# Changing an antibody Fv against a BolA family transcriptional regulator

The target is a BolA family transcriptional regulator from a Planctomycetota bacterium.

Target sequence: MENQDIAKIITDAISGASCEVTDLTGTADHWGVKVVWSGFAELPLIQQHKKVMEAVRPYMTDGTNEIHAVQISTFSEND

Starting Fv, with heavy (HC) and light (LC) chains each numbered sequentially: VH: QVQLQQPGAELVQPGTSVRLSCKASGYTFTSHFMHWVKQRPGQGLEWIGEIYPGNGNTNYNEKFKTKATLTVDKSSSTAYMQLSSLTSEDSAVYYCTRTGEFGFAFDYWGQGTLVTVSA VL: DIQMTQSPASLSASVGETVTITCRASGNIDIFVAWYQQKQGKSPQLLVYNTFFLADGVPSRFSGSESGTQYSLKINSLQPEDFGSYYCQHALYLPFTFGSGTKLELK

In silico complex, binder last:
């Protein structure tokens, strides 16, 4: 699983979003995910994170287990 | 349901090694990072390192890289930490704890093993 | 390594009071702070992750917040079961690091 694969999973699930993915350890074990989507402006923070969680969940423990651990940040617009 | 079972205490001699165990139940052992944390009175909590049981990958706090060795036995759902060349500085409570898939926080903890290194 | 500077080291309060415990990170760690409660003789228990989110079963009188590199745990209307020690934790970069703790005691 590469950075661009994780980013595509998220942008396919959240139409109009952009996503920056960081391999925090260099070992593909801990991923940092930054998601920017204008629709987050209408959601409380916990619901923003849940939307990203649901996008990646098919690839985690109860799915393919290709993604091991994810830290999420969400923004309604670019910084 | 999630449980991390640790022995309560270990009494050991300086210069020896000890292997601490952490038996996991109630979740998919191979799909969650297992972590070890040291607690001494007056020094707070220190993260020792982690292991992903699914592939055996480890990451260590540099302070513990020559002190601790993390392993797992997938067939028994048990994580191990070996502490080598024991000194009085190693006397502490050692917790095993896991992270969930999101947020890198320690959501379940073992009860801790009190290691006492005495001459 | 990120250092977490926690204050105060101890705090006395009465049941029904509101208290705030703080941690300051030595660098930018976004929202990636967790808070733990540890009662005497027990293991730590997760209260809050990613600054704002309550762990399952944690009462809503607990809340987290941030301002820059400062992170706070607020406990509204203290209950008898809330006395004990509290730790913050940086939860982004390895090594993970903890604050030195705050002992919350009944006045």
């Amino acid at each position: 699983m590469e950075n661009q694969d994780i980013a595509k999973i998220i942008t396919d699930a959240i139409s109009g979003a952009s996503c920056e993915v960081t391999d925090l350890t260099g070992t593909a074990d801990h991923w940092g995910v930054k998601v920017v989507w204008s629709g987050f402006a209408e959601l409380p923070l916990i619901q923003q994170h849940k939307k990203v969680m649901e996008a990646v969940r098919p690839y985690m423990t109860d799915g393919t287990n290709e993604i091991h651990a994810v830290q999420i940040s969400t923004f309604s617009e670019n910084d | 349901q999630v449980q991390l079972q640790q022995p309560g205490a270990e009494l050991v001699q300086p210069g020896t090694s000890v292997r601490l165990s952490c038996k996991a139940s109630g979740y998919t052992f191979t799909s969650h990072f297992m972590h070890w944390v040291k607690q001494r009175p007056g020094q707070g909590l220190e993260w020792i390192g982690e292991i992903y049981p699914g592939n055996g990958n480890t990451n260590y706090n540099e302070k513990f890289k020559t002190k601790a060795t993390l392993t797992v036995d997938k067939s028994s759902s048990t994580a191990y930490m070996q502490l080598s060349s024991l000194t009085s500085e190693d006397s502490a409570v050692y917790y095993c704890t896991r992270t969930g898939e999101f947020g890198f926080a320690f959501d379940y903890w073992g009860q801790g093993t009190l290691v006492t290194v005495s001459a | 390594d990120i250092q977490m500077t926690q204050s105060p080291a101890s705090l006395s309060a009465s049941v029904g009071e509101t208290v705030t415990i703080t941690c300051r990170a030595s660098g930018n760690i976004d929202i990636f702070v967790a808070w733990y409660q540890q009662k005497q003789g027990k293991s730590p228990q997760l209260l809050v992750y990613n600054t704002f989110f309550l762990a399952d079963g944690v009462p809503s009188r607990f809340s987290g917040s941030e301002s820059g590199t400062q992170y706070s745990l607020k406990i509204n209307s203290l209950q008898p079961e809330d006395f004990g020690s509290y730790y913050c934790q940086h939860a982004l970069y390895l090594p993970f690091t903890f604050g030195s703790g705050t002992k919350l005691e009944l006045k």

Every structure here, and every gain, loss or tie in binding, is computed rather than measured.

## HC S to D at position 31; LC I to Y at 31 and F to L at 52

This mutant's predicted affinity is far lower than that of the template, the best design so far. In the template, HC S31 hydrogen-bonds to target T61 and N65, LC I31 grazes target H49 and I72, and LC F52 rests on target L45. The mutant cannot be placed reliably on the target, so its contacts are unknown and the blame cannot be divided.

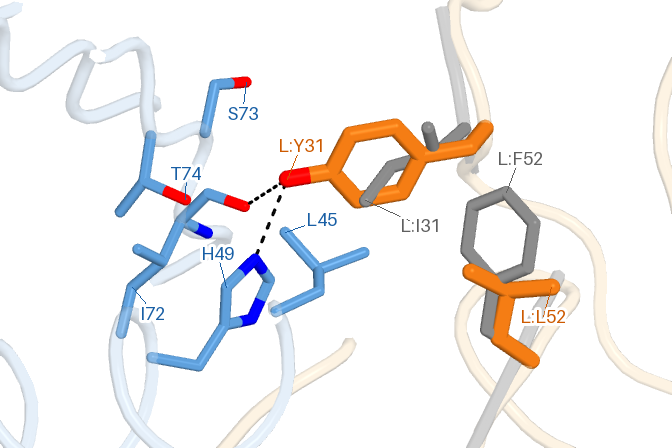
LC I to Y at position 31 and F to L at 52 near target L45, H49 and I72, with old side chains gray, new ones orange and target residues blue. Each close-up shows one of several predicted models, with close polar atoms joined by dashes; the discussion ignores those that don't recur across predictions.

## HC S to D at position 31

Alone, this change is predicted to make a far poorer binder than the template. No dependable complex emerges, but a larger, charged aspartate may fit badly where the small serine meets target T61 and N65.

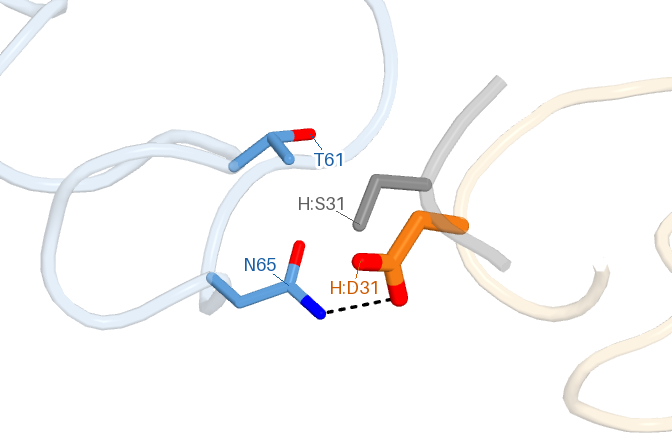
HC S to D at position 31, with target T61 and N65.

## HC E to V at position 101

Modelled binding is impaired with valine here. HC E101 lies against target M60, hydrogen-bonds to the side chain and backbone of target T61, and pairs backbones with target V70. The mutant's placement is uncertain, but valine's side chain cannot form hydrogen bonds, a likely cost at T61.

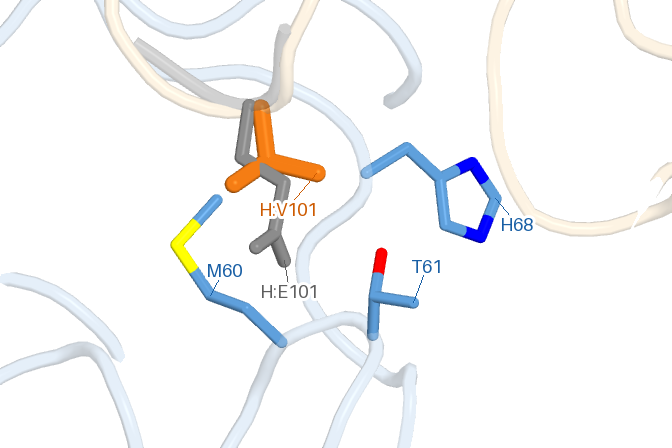
HC E to V at position 101, with target M60, T61 and H68.

## HC F to Y at position 102; LC I to V at 31 and F to I at 53

This mutant is expected to bind far less tightly than the template. HC F102 sits among the hydrophobic target residues M53, V56, M60, V70 and I72, while LC F53 covers target L45, I46 and H49. Burying a hydroxyl or losing a flat ring could each hurt, and LC I31 has little contact to lose. Without a trustworthy mutant structure, the cause stays open.

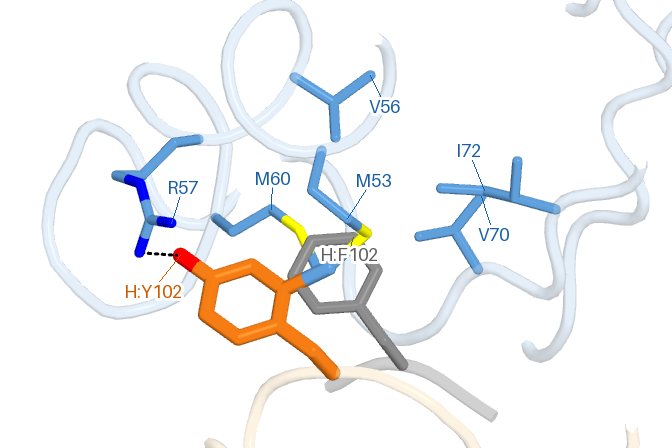
HC F to Y at position 102, among target M53, V56, M60, V70 and I72.

## HC G to F at position 100

The computed hold on the target is looser than the template's. Neither residue keeps a steady contact with the target, and HC H32 even gains one with target T61, so the contacts do not explain the loss. The loop may need glycine's flexibility.

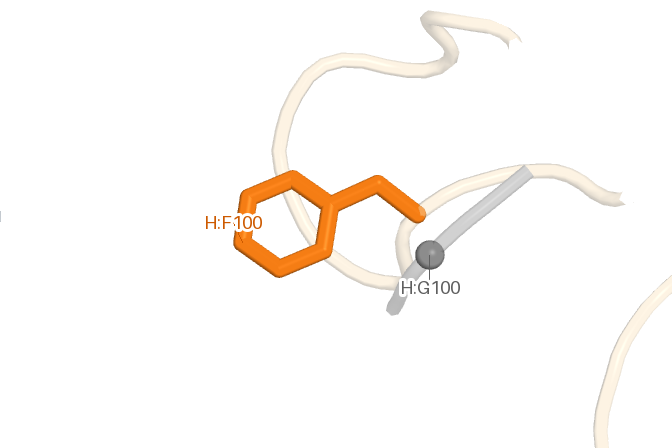
HC G to F at position 100, with no target residue near enough to draw.

## HC S to Q at position 31 and N to S at 55; LC A to S at 91

Predicted affinity is lower than the template's. Beforehand, HC S31 bonds to target T61 and N65, HC N55 skims target D29 and H68, and the LC A91 backbone bonds to target Q71. Glutamine may be too long to stand in for serine, but the binding geometry is unresolved and no change is isolated.

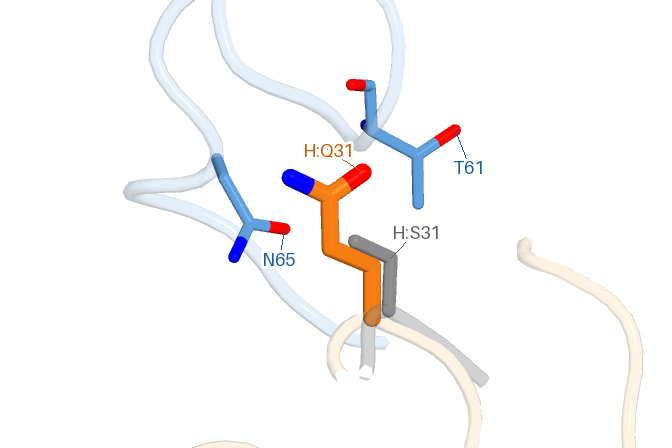
HC S to Q at position 31, with target T61 and N65.

## HC F to Q at position 104

Glutamine here is predicted to leave the Fv a much poorer binder. HC F104 nestles against target L24, H30, A69, V70 and Q71. The mutant finds no convincing fit, perhaps because a polar amide is a poor cover for this partly nonpolar surface.

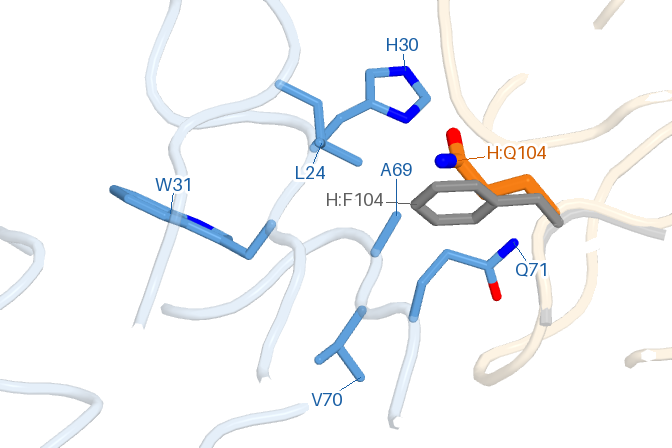
HC F to Q at position 104, with target L24, H30, A69, V70 and Q71.

## HC F to L at position 33, Y to G at 52 and G to S at 103

Together, these changes impair modelled binding. In the template, HC F33 contacts target D29, H30 and A69, HC Y52 meets target N65 and H68, and the HC G103 backbone bonds to target V70 and Q71. Removing the whole tyrosine side chain is a plausible cost, though there is no reliable complex to check.

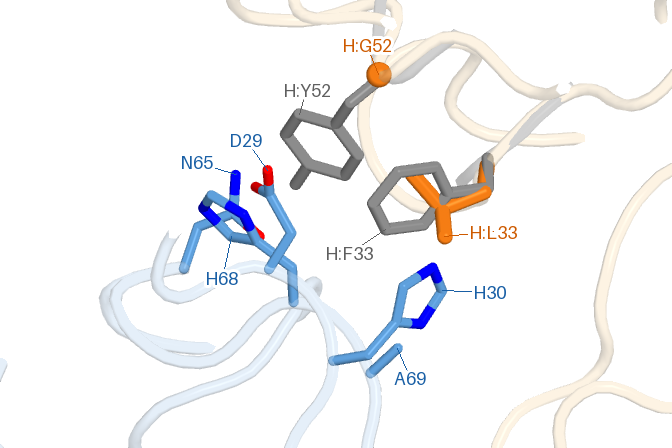
HC F to L at position 33 and Y to G at 52, laid onto the template's pose, with target D29, H30, N65 and H68.

## HC F to L at position 33; LC F to H at 32 and L to Y at 92

This mutant is predicted to bind more tightly and becomes the template. LC H32 keeps the old ring's contact with target Q71 and adds a hydrogen bond to the target I72 backbone, which a phenyl ring cannot make. HC L33 retains contact with target H30, while LC Y92 gives up target L24 and only brushes Q71.

The whole Fv also shifts. LC I31 settles against target L45 and H49, HC S31 moves from target T61 to H68, and HC E50 loses its bond to target H30. The histidine's new bond may help, but the credit belongs to the set.

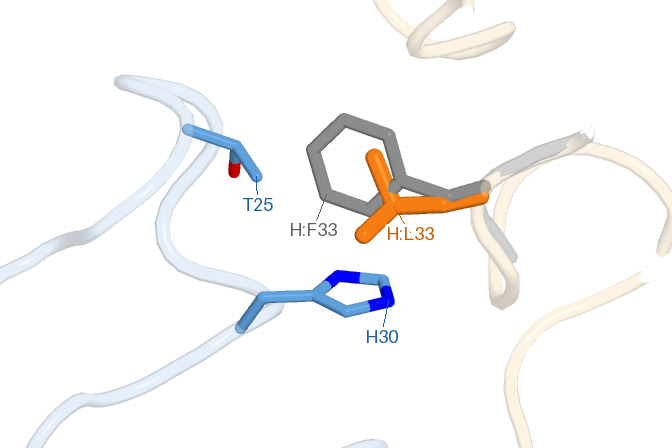
HC F to L at position 33, with the old binder laid onto the new pose beside target T25 and H30.

## HC N to Y at position 55

Against the new template, this mutant's modelled hold is looser. HC N55 lightly touches the target loop from T25 to T27, whereas tyrosine leans on T27. That added contact does not explain the decline.

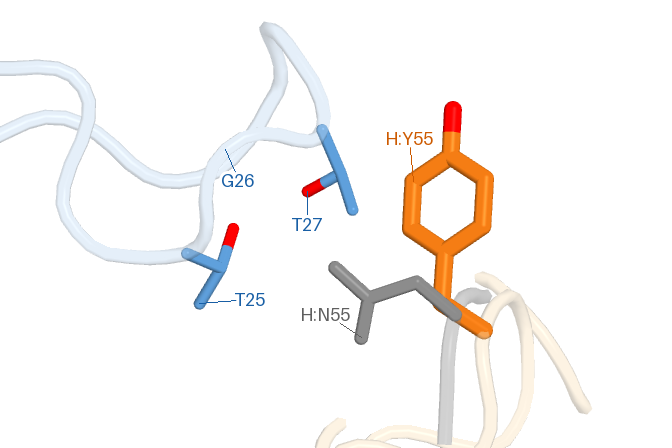
HC N to Y at position 55, with target T25, G26 and T27.

## LC F to L at position 53

Predicted affinity with leucine is far below the template's. LC F53 now spans target I46, H49, K50 and M53 along a helix. The mutant has no well-defined placement, but leucine is also hydrophobic, so the ring's breadth and shape probably matter.

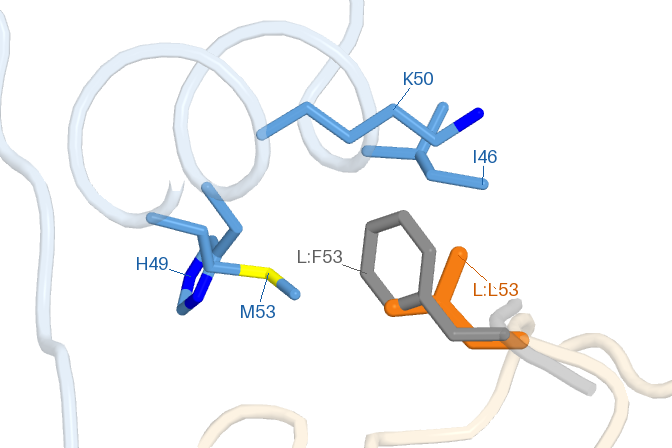
LC F to L at position 53, with target I46, H49, K50 and M53.

## HC S to D at position 31, on the current template

This time the change is predicted to make a better binder, and it is carried forward. HC S31 only rests against target H68, while aspartate keeps that contact and hydrogen-bonds to target N65 and H68. The same change was very costly in the starting design, where the position faced target T61. The shift has probably given the carboxylate suitable partners.

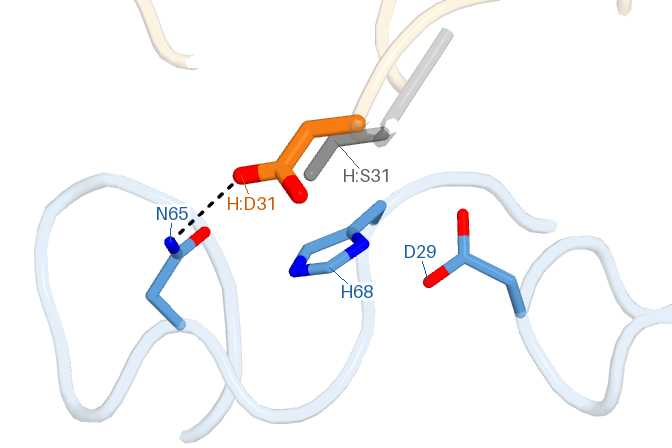
HC S to D at position 31, with target D29, N65 and H68.

## HC H to Y at position 32 and E to V at 101; LC A to T at 91

Computed binding is impaired relative to the template. HC V101 keeps the contacts with target M60 and V70 but loses glutamate's hydrogen bonds to target T61. HC Y32 gains its own bond to T61, and LC T91 preserves the backbone bond to target Q71. Since valine also hurt alone, the missing glutamate is the leading suspect.

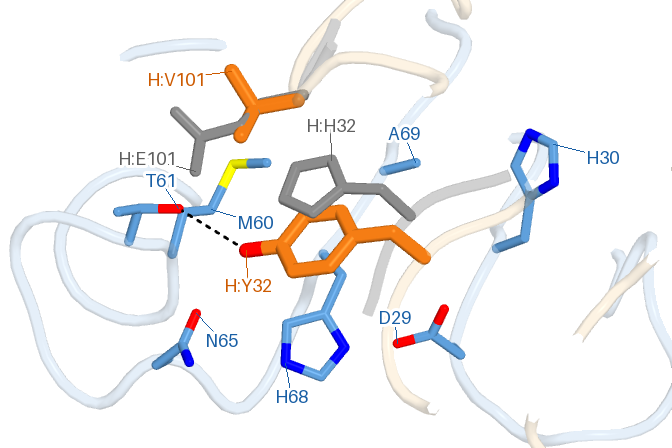
HC E to V at position 101 and H to Y at 32, with target H30, M60, T61 and H68.

## HC G to D at position 103

This mutant is expected to bind about as tightly as the template, which stays in place. Aspartate retains glycine's backbone pairing with target V70 and adds a bond to target Q71. Losses elsewhere may cancel the benefit: HC D31 no longer bonds to target H68, HC L33 leaves target H30, and HC F102 leaves target V56.

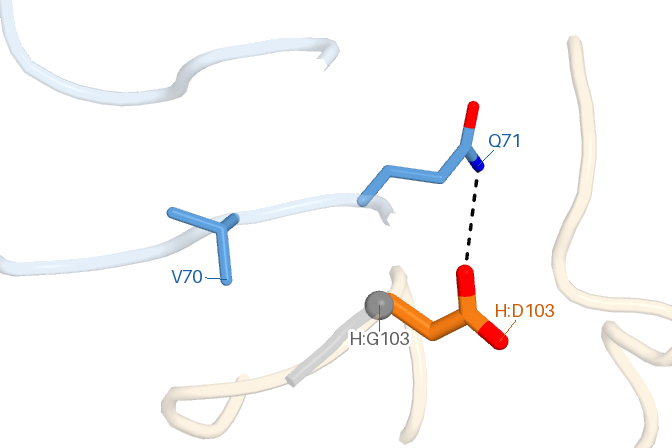
HC G to D at position 103, with target V70 and Q71.

## HC L to F at position 33 and F to M at 104; LC Y to D at 92

The predicted hold is firmer, and this mutant becomes the template. The restored HC F33 touches target T25 and H30, as leucine did. HC M104 keeps target Q71 but drops L24, and LC D92 turns a glancing contact with Q71 into a hydrogen bond from its own backbone. Nearby, HC Y52 gains contacts with target D29 and H30, and the HC D31 backbone bonds to H30.

Methionine may be tolerated where glutamine was not because it stays nonpolar, although the template differs and no single change can claim the gain.

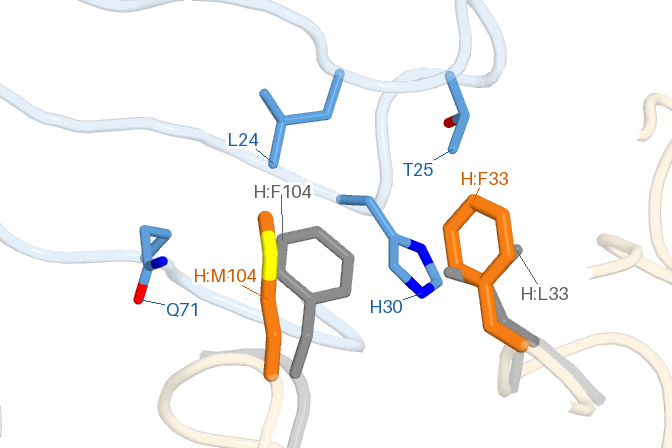
HC F to M at position 104 and L to F at 33, with target L24, T25, H30 and Q71.

## HC E to V at position 101 and G to D at 103; LC I to Y at 31

Predicted affinity is similar to the template's, and the changes are not kept. LC Y31 still touches target L45 and H49, reaches F75, and hydrogen-bonds to H49 and T74. HC V101 again loses the bonds to target T61, while HC D103 keeps the backbone pairing with target V70. The Fv shifts, taking HC D31 away from the like charge of target D29 but breaking its bonds to target H30 and H68. Tyrosine's gains may offset valine's cost.

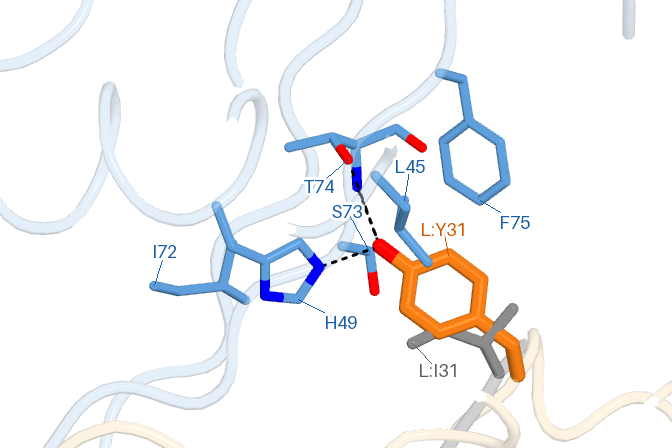
LC I to Y at position 31, with the old binder laid onto the new pose beside target L45, H49, T74 and F75.

## The resulting design

The best design overall is predicted to bind far better than the start, with a confidently modelled interface. It carries HC S to D at position 31 and F to M at 104, plus LC F to H at 32 and L to D at 92.

Final sequence: VH: QVQLQQPGAELVQPGTSVRLSCKASGYTFTDHFMHWVKQRPGQGLEWIGEIYPGNGNTNYNEKFKTKATLTVDKSSSTAYMQLSSLTSEDSAVYYCTRTGEFGMAFDYWGQGTLVTVSA VL: DIQMTQSPASLSASVGETVTITCRASGNIDIHVAWYQQKQGKSPQLLVYNTFFLADGVPSRFSGSESGTQYSLKINSLQPEDFGSYYCQHADYLPFTFGSGTKLELK

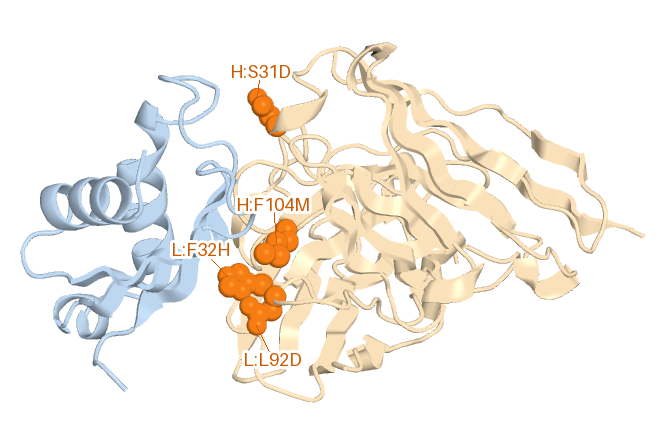
The whole final complex, with the target pale blue, the binder pale orange and side chains that differ from the start as orange spheres.

## What this target wants from a binder

The predictions favor aromatic cover for the target's helices. The clearest case is LC F53 on target I46, H49 and M53, where leucine is a poor substitute. LC F52 on target L45 and I46, and HC F102 on target M53, V56 and M60, also look worth keeping, though neither was changed alone.

Along the target strand from V70 to I72, they favor hydrogen bonds from LC H32 and from the backbones of HC E101, HC G103, LC A91 and LC D92. Beside these, HC 104 appears to need a nonpolar side chain such as methionine or phenylalanine.

Around the target's loops, they favor glutamate at HC 101 for target T61, and the rings of HC F33 and Y52 against target T25 and H30. Aspartate at HC 31 helps only in the shifted arrangement, where it reaches target H68.

The predictions argue against valine at HC 101 without gains elsewhere, glutamine at HC 104, phenylalanine at HC 100 and tyrosine at HC 55. An extra contact does not by itself improve modelled binding, and a rejected change can deserve another look once the binder has moved.